Designing a minibinder against a Microbacterium HtaA domain

A loop leucine, lying just past a histidine and an arginine, marks the site studied here on an HtaA domain-containing protein from Microbacterium. The binder is a 63-residue minibinder.

Target sequence: MNPPRFDARADLGFAWSVKDSFLQYIRSMPDGSIRWGEGASVTRDGQFYFPLTSVSRTPAGLDLQFGGEVRFIAHRGLLAVTLGSPLIRVTRDTAILINGIDGARDELCQIDLPAQTHDDDVLMWLDAPANLTAAGSEMFAGTYAVNEVMAPVTIRIPLGQDAPVPAGTTTLADV

Starting binder: MKKKKMSLEEAIEVLLEMKKNGYKGLSKIIAFIIKNDGTGLEVFIEDNKIIFRTEDGEELIVD

Predicted complex (target, then binder):
């Protein structure tokens, strides 16, 4: 009873195409399949879009919970990758993208957050660089090495909503 | 001269059977295939081993 309330908006979430070479490989296979659901969608530019479901404060910053699921399958399941219920844990000017499929907490990418921008009531990090972690490399069956450059991440969250943080934060309110 | 070229699809069928029989090491093989897609990757069988070879002469031998 009484979960945190958050007004859902289609323009709040994060966009990520994972890795262009990976998508090209899957699409080139006769049995290649990319499916999305559970609220995930695809942007006009071909990025997967995961809707924001909650923002919560942590001692070190913010936890950004998203919905949605994307599945990549080829070679009759010998290649099977699923990203679902992603969590982005923000600490100052960095973040970690976490795969939450089936309740997991696998760290996929380290994200270097650029300077924040905003448009009206939306705070954004645009095209943030993302680099693969060891657990992320294992998720891709070792196709990409640890620290491999992945597609950039774009994050859109409410400006000032659930954003109060302890002293030393990097929020817009700290200017 | 003992080399027999095979398609990627034929190699995948063999790998699927190996997985069914408990082979460990498929992730390395799949990673090699994906990483070298579009670079002239050839697959052949020699002495009952599947060999993946790039244009640059790198080989991954499946035994």
């Amino acid at each position: 009873m009484n979960p945190p309330r958050f007004d859902a908006r289609a323009d709040l979430g994060f966009a990520w195409s994972v890795k262009d070479s990976f998508l090209q490989y899957i699409r080139s296979m006769p049995d290649g399949s990319i499916r999305w659901g559970e609220g995930a969608s695809v942007t006009r530019d071909g990025q997967f879009y995961f809707p924001l479901t909650s923002v919560s404060r942590t001692p070190a910053g913010l936890d950004l919970q998203f919905g949605g699921e994307v599945r990549f399958i080829a070679h009759r399941g010998l290649l099977a990758v699923t990203l679902g219920s992603p969590l982005i844990r923000v600490t100052r000017d960095t973040a970690i993208l976490i795969n939450g499929i089936d309740g997991a907490r696998d760290e996929l990418c380290q994200i270097d957050l650029p300077a924040q921008t905003h448009d009206d009531d939306v705070l954004m990090w645009l095209d943030a660089p993302a680099n693969l972690t060891a657990a992320g490399s294992e998720m891709f069956a070792g196709t990409y090495a640890v620290n491999e450059v992945m597609a950039p991440v774009t994050i859109r969250i409410p400006l000032g909503q659930d954003a109060p943080v302890p002293a030393g934060t990097t929020t817009l309110a700290d200017v | 001269m003992k080399k027999k070229k095979m398609s990627l699809e034929e190699a995948i069928e063999v790998l699927l059977e190996m997985k069914k029989n408990g082979y460990k090491g498929l992730s390395k093989i799949i990673a090699f295939i994906i990483k070298n897609d579009g670079t002239g990757l050839e697959v052949f069988i020699e002495d009952n081993k599947i060999i993946f070879r790039t244009e640059d002469g790198e080989e991954l031998i499946v035994d």

Nothing here is measured in a lab: structures and outcomes are all computed.

That leucine is the target's Leu78. Initially, the binder's first helix lies against target His75, Arg76 and Leu78, while its second meets target Tyr25, Leu78, Leu79 and Thr143. Each step modifies the current lead, the best design so far, and substitutions always refer to the binder.

Step 1. L8P and L15F replace first-helix leucines that graze target His75 and Leu78, respectively, while A31Q replaces a second-helix alanine resting on target Thr143. In this variant, predicted binding is weaker, so the starting design stays. No reliable pose emerges. Proline may disturb the helix, or either larger side chain may crowd the interface.

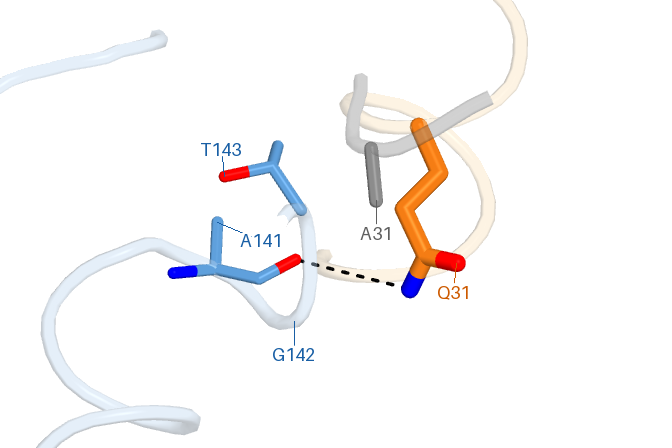
A31Q beside target Ala141, Gly142 and Thr143, with the old side chain gray, the new one orange and target residues blue. These views use one predicted model apiece and draw its polar contacts as dashes; the text goes by what most predictions agree on, which may be fewer bonds.

Step 2. S27N, A31S and D37N alter a second-helix serine brushing target Ala141, the alanine on target Thr143 and a loop aspartate against target Tyr25. This form is predicted to grip far more tightly and becomes the current lead. Binder Asn27 and Ile30 settle onto Ala141, and Ser31 and Asn37 keep their predecessors' partners, although binder Ile33 leaves Tyr25. The second helix may sit better, but no single substitution can take the credit.

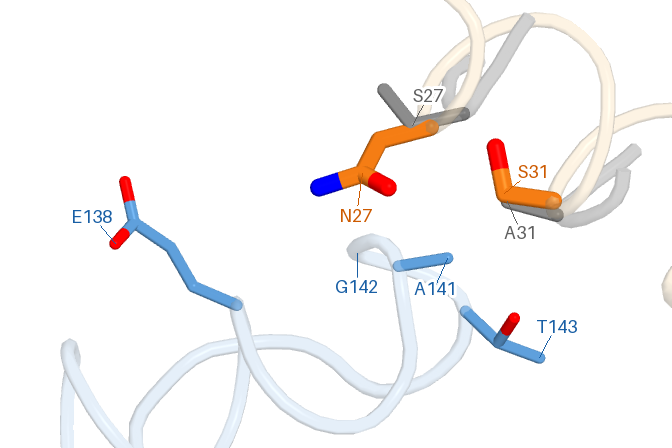
A31S and S27N with target Glu138, Ala141, Gly142 and Thr143.

Step 3. I12G removes a first-helix side chain lying against target His75. With I12G applied, binding is expected to fall sharply, and the substitution is dropped. Glycine only skims target His75 and Leu78. Target Arg76 trades packing with binder Leu16 for Glu9 and Glu13, and Glu9 nears the like-charged target Asp31. Glycine probably costs both nonpolar contact and helix stability.

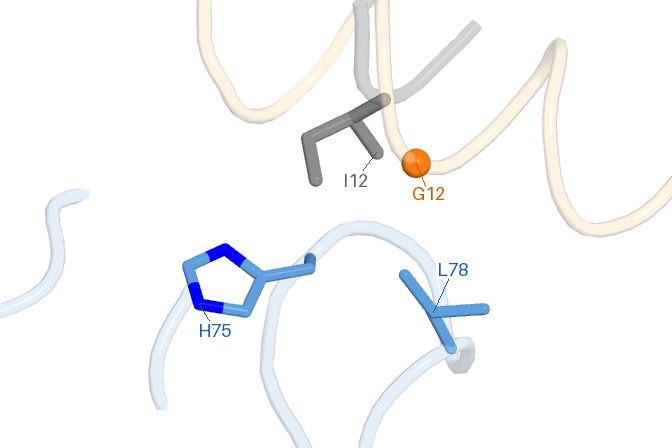
I12G with target His75 and Leu78.

Step 4. N27I, S31Y and I34N change the second helix, where Asn27 meets target Ala141, Ser31 meets target Thr143, and Ile34 spans target Tyr25, Leu79 and Thr143. The prediction for this set is strongly affinity-reducing, so it is discarded. The binder cannot be placed reliably. Asparagine plausibly suits Ile34's greasy surroundings poorly, and tyrosine may be too bulky at 31.

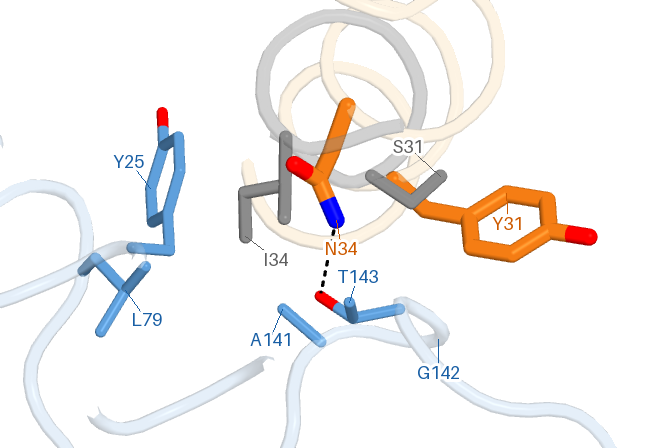
I34N and S31Y with target Tyr25, Leu79, Ala141, Gly142 and Thr143.

Step 5. N27R replaces the asparagine on target Ala141. In the N27R variant, the modelled bond with the target is weaker than in the current lead, which stays. Arginine keeps Ala141 and adds a salt bridge to target Glu138 and a hydrogen bond to its backbone. These contacts do not explain the loss; perhaps immobilizing and dehydrating a long, charged side chain costs more than they return.

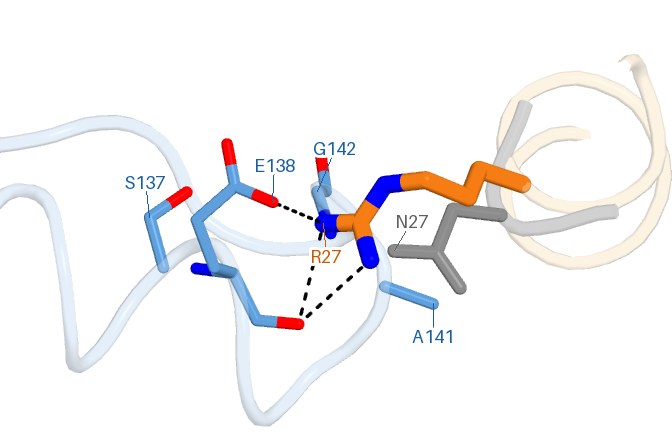
N27R with target Ser137, Glu138, Ala141 and Gly142.

Step 6. S31N enlarges the serine against target Thr143. The S31N form is predicted to grip about as tightly and is not adopted. Asparagine lightly touches target Ala141, Gly142 and Thr143. Binder Ile33 gains target His75 while binder Asn37 loosens from target Tyr25, so the changes may cancel.

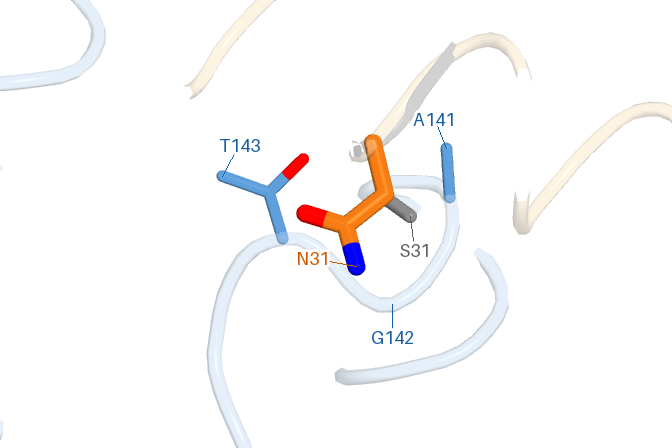
S31N with target Ala141, Gly142 and Thr143.

Step 7. T39E replaces a loop threonine that has no lasting target contact. With T39E applied, computed binding is enhanced, giving a new lead. Glutamate also lacks a steady partner, although binder Ile33 now rests on target His75. The contacts offer no direct explanation, and the effect may come through loop shape or overall charge.

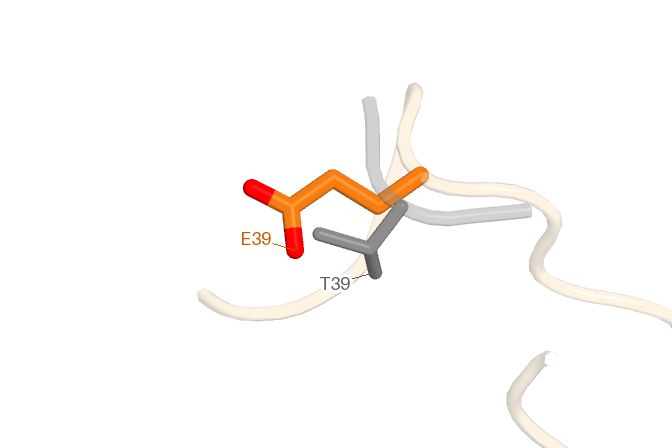
T39E, with no target residue near enough to draw.

Step 8. L8F enlarges the leucine grazing target His75, and G40S replaces a loop glycine with no regular partner. The pair is predicted to be affinity-enhancing, and both are carried forward. Binder Phe8 lies against His75, Ser40 stays unengaged, and Glu39 now reaches target Pro30. An aromatic ring plausibly covers histidine better, though serine may also help by positioning the loop.

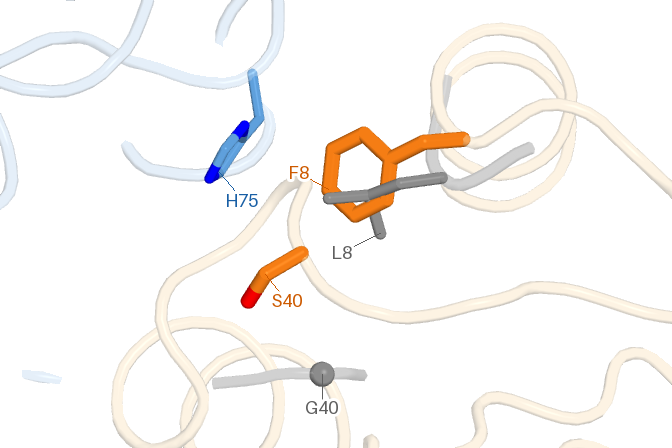
L8F and G40S with target His75.

Step 9. L16Y, S31D and E39Q replace the first-helix leucine on target Arg76 and Leu78, the serine on target Thr143 and the glutamate on target Pro30. In this variant, predicted binding is far weaker, and the lead is retained. No dependable pose remains. Tyrosine may not fit leucine's space, or aspartate may bring charge where water cannot easily reach.

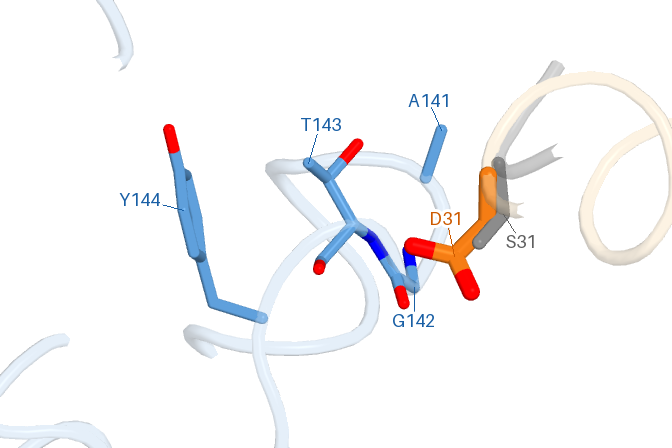
S31D with target Ala141, Gly142, Thr143 and Tyr144.

Step 10. E9D shortens a first-helix glutamate without a steady partner, and K35Q replaces a second-helix lysine lying on target Thr143. This form is expected to hold about as tightly and is not kept. Binder Gln35 hydrogen-bonds to the Thr143 backbone, while Asp9 brushes target Arg76 and binder Ile12 leans on it. The new hydrogen bond may merely replace one with water.

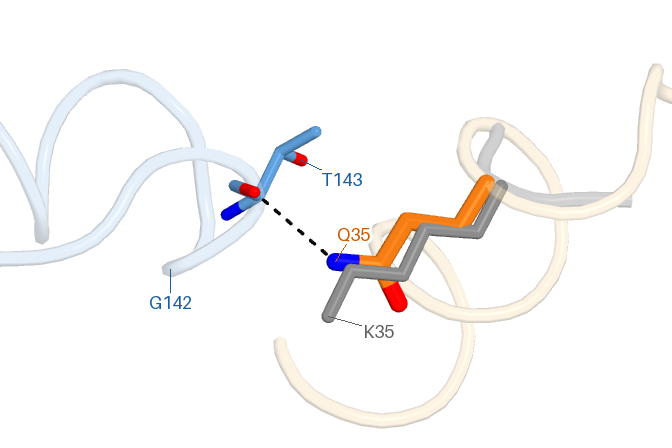
K35Q with target Gly142 and Thr143.

Step 11. L16F replaces the leucine on target Arg76 and Leu78, and N37T replaces a loop asparagine now skimming target Tyr25, Ser28 and Met29. With both applied, modelled binding is greatly reduced, so neither stays. Binder Phe16 keeps Arg76 but loses Leu78, and binder Glu39 leaves target Pro30. Binder Thr37, Lys19 and Ile30 gain target Tyr25, Leu78 and Leu79, respectively, without compensating. The rigid ring may fit poorly, though threonine could share the blame.

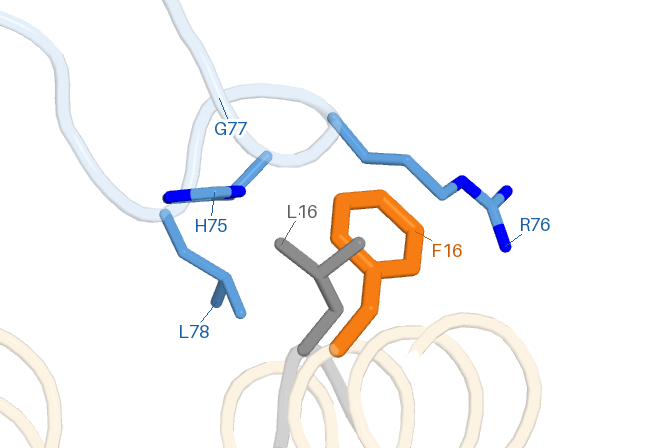
L16F with target His75, Arg76, Gly77 and Leu78.

Step 12. L26I reshapes a second-helix leucine on target Leu78, and E55K reverses a loop charge with no stable target contact. The pair is computed to be roughly affinity-neutral, leaving the lead unchanged. Isoleucine keeps Leu78, and binder Asn27 gains a hydrogen bond to target Glu138. Either aliphatic side chain appears adequate at 26.

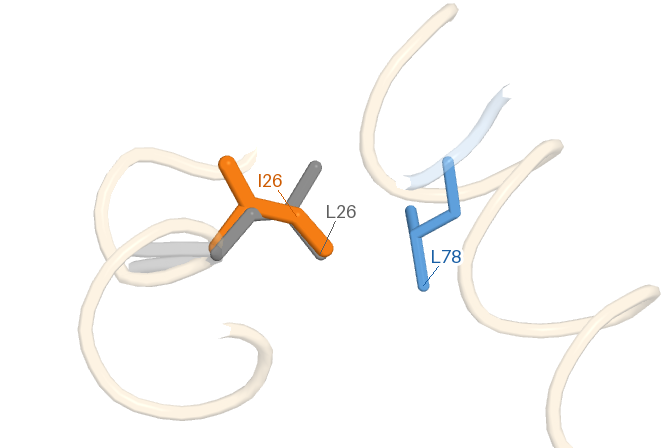
L26I with target Leu78.

Step 13. E13R, L15Y and I33L replace a first-helix glutamate salt-bridged to target Arg76, a leucine now resting on target Leu78 and the isoleucine on target His75. In this variant, the predicted association is far weaker, and the set is dropped. Its placement is uncertain. Facing Arg76 with another positive charge is a likely cause, but the other substitutions may contribute.

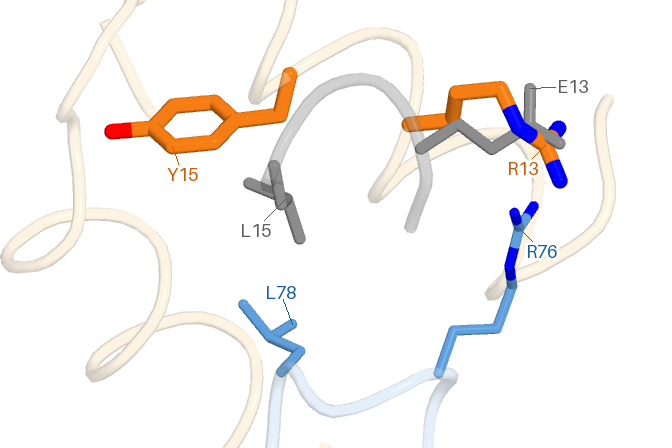
E13R and L15Y, laid onto the earlier design's pose, with target Arg76 and Leu78.

Step 14. E13A, I30T and K35S shrink the glutamate paired with target Arg76, the second-helix isoleucine on target Leu78 and Ala141, and the lysine on target Thr143. This form is predicted to grip far less tightly and is set aside. No trustworthy pose results. The shorter side chains probably give up the salt bridge and nonpolar packing together.

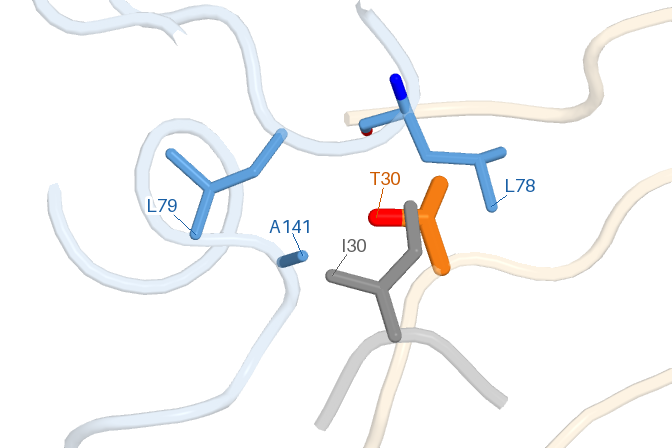
I30T with target Leu78, Leu79 and Ala141.

Step 15. L16F, K19Q and I33Q replace the leucine on target Arg76 and Leu78, a first-helix lysine grazing target Gly77 and Leu78, and the isoleucine on target His75. With these applied, expected binding drops steeply, and the lead stands. The new contacts cannot be read with confidence. Sharing L16F with step 11 casts suspicion on phenylalanine, although neither step isolates it.

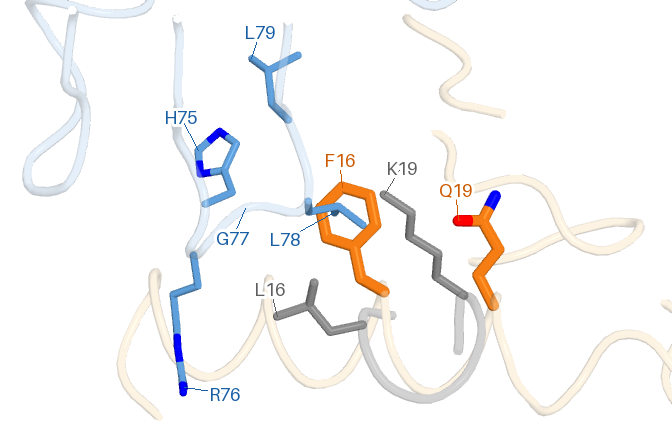
L16F and K19Q, laid onto the earlier design's pose, with target His75, Arg76, Gly77, Leu78 and Leu79.

Step 16. I30F enlarges the isoleucine on target Leu78 and Ala141, and G38A replaces a loop glycine brushing target Tyr25 and Met29. The prediction is strongly affinity-reducing, and both are discarded. The complex has no convincing arrangement. The ring may overfill its space, or alanine may resist a backbone turn that glycine allows.

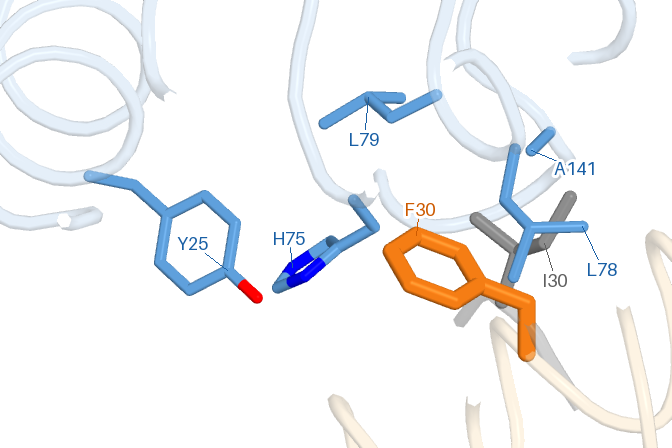
I30F with target Tyr25, His75, Leu78, Leu79 and Ala141.

Step 17. E9D alone shortens the first-helix glutamate that lacks a steady partner. In the E9D variant, predicted binding is about as strong as in the current lead, which stays. Aspartate makes no lasting contact, though binder Ile12 again meets target Arg76. Side-chain length seems to matter little between these acids.

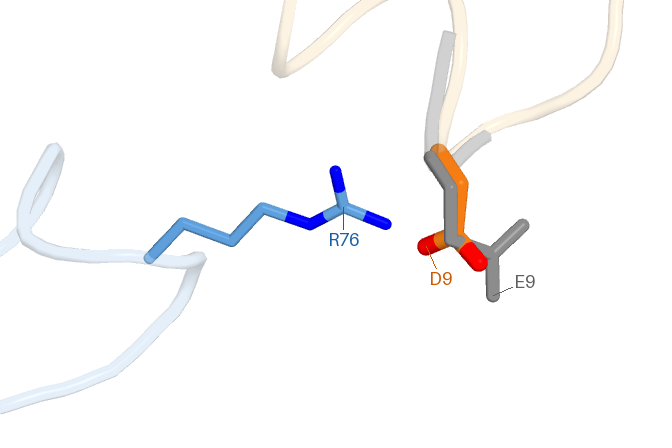
E9D with target Arg76.

The best design overall carries L8F, S27N, A31S, D37N, T39E and G40S, and is predicted to bind far better than the start, with a confidently modelled interface.

Final binder: MKKKKMSFEEAIEVLLEMKKNGYKGLNKIISFIIKNNGESLEVFIEDNKIIFRTEDGEELIVD

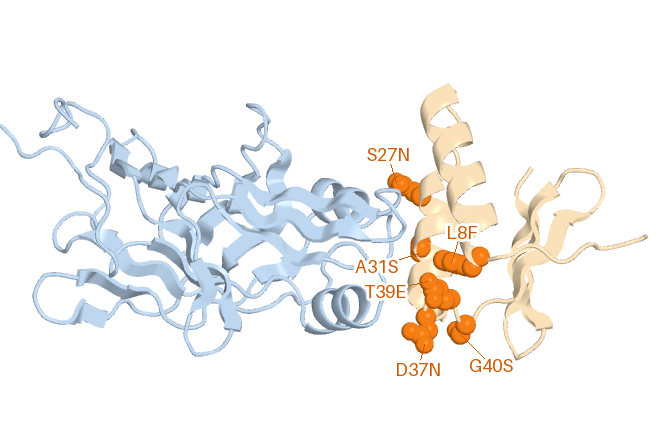
The final complex, with the target pale blue, the binder pale orange and side chains that differ from the start as orange spheres.

The predictions favor a largely aliphatic surface around target Leu78, supplied by binder Leu15, Leu16, Ile30 and either leucine or isoleucine at 26. They favor nonpolar cover for target His75 from binder Phe8, Ile12 and Ile33, with Ile12 supported by a substitution made alone. Binder Glu13 provides a negative partner for target Arg76, and binder Ile34 provides hydrophobic packing across target Tyr25, Leu79 and Thr143.

Near target Ala141 and Thr143, they favor modest, uncharged polar residues on the binder: asparagine at 27 and serine or asparagine at 31, with lysine or glutamine tolerated at 35. Glutamate is preferred to threonine at binder position 39, near target Pro30.

They disfavor glycine at 12 and arginine at 27. On the less certain evidence of combined substitutions, they also disfavor aromatic rings at 15, 16 and 30, polar replacements at 30, 33 and 34, bulky or acidic residues at 31, and loss of the acid at 13. Added hydrogen bonds bring no predicted gain here, so preserving the nonpolar fit comes first.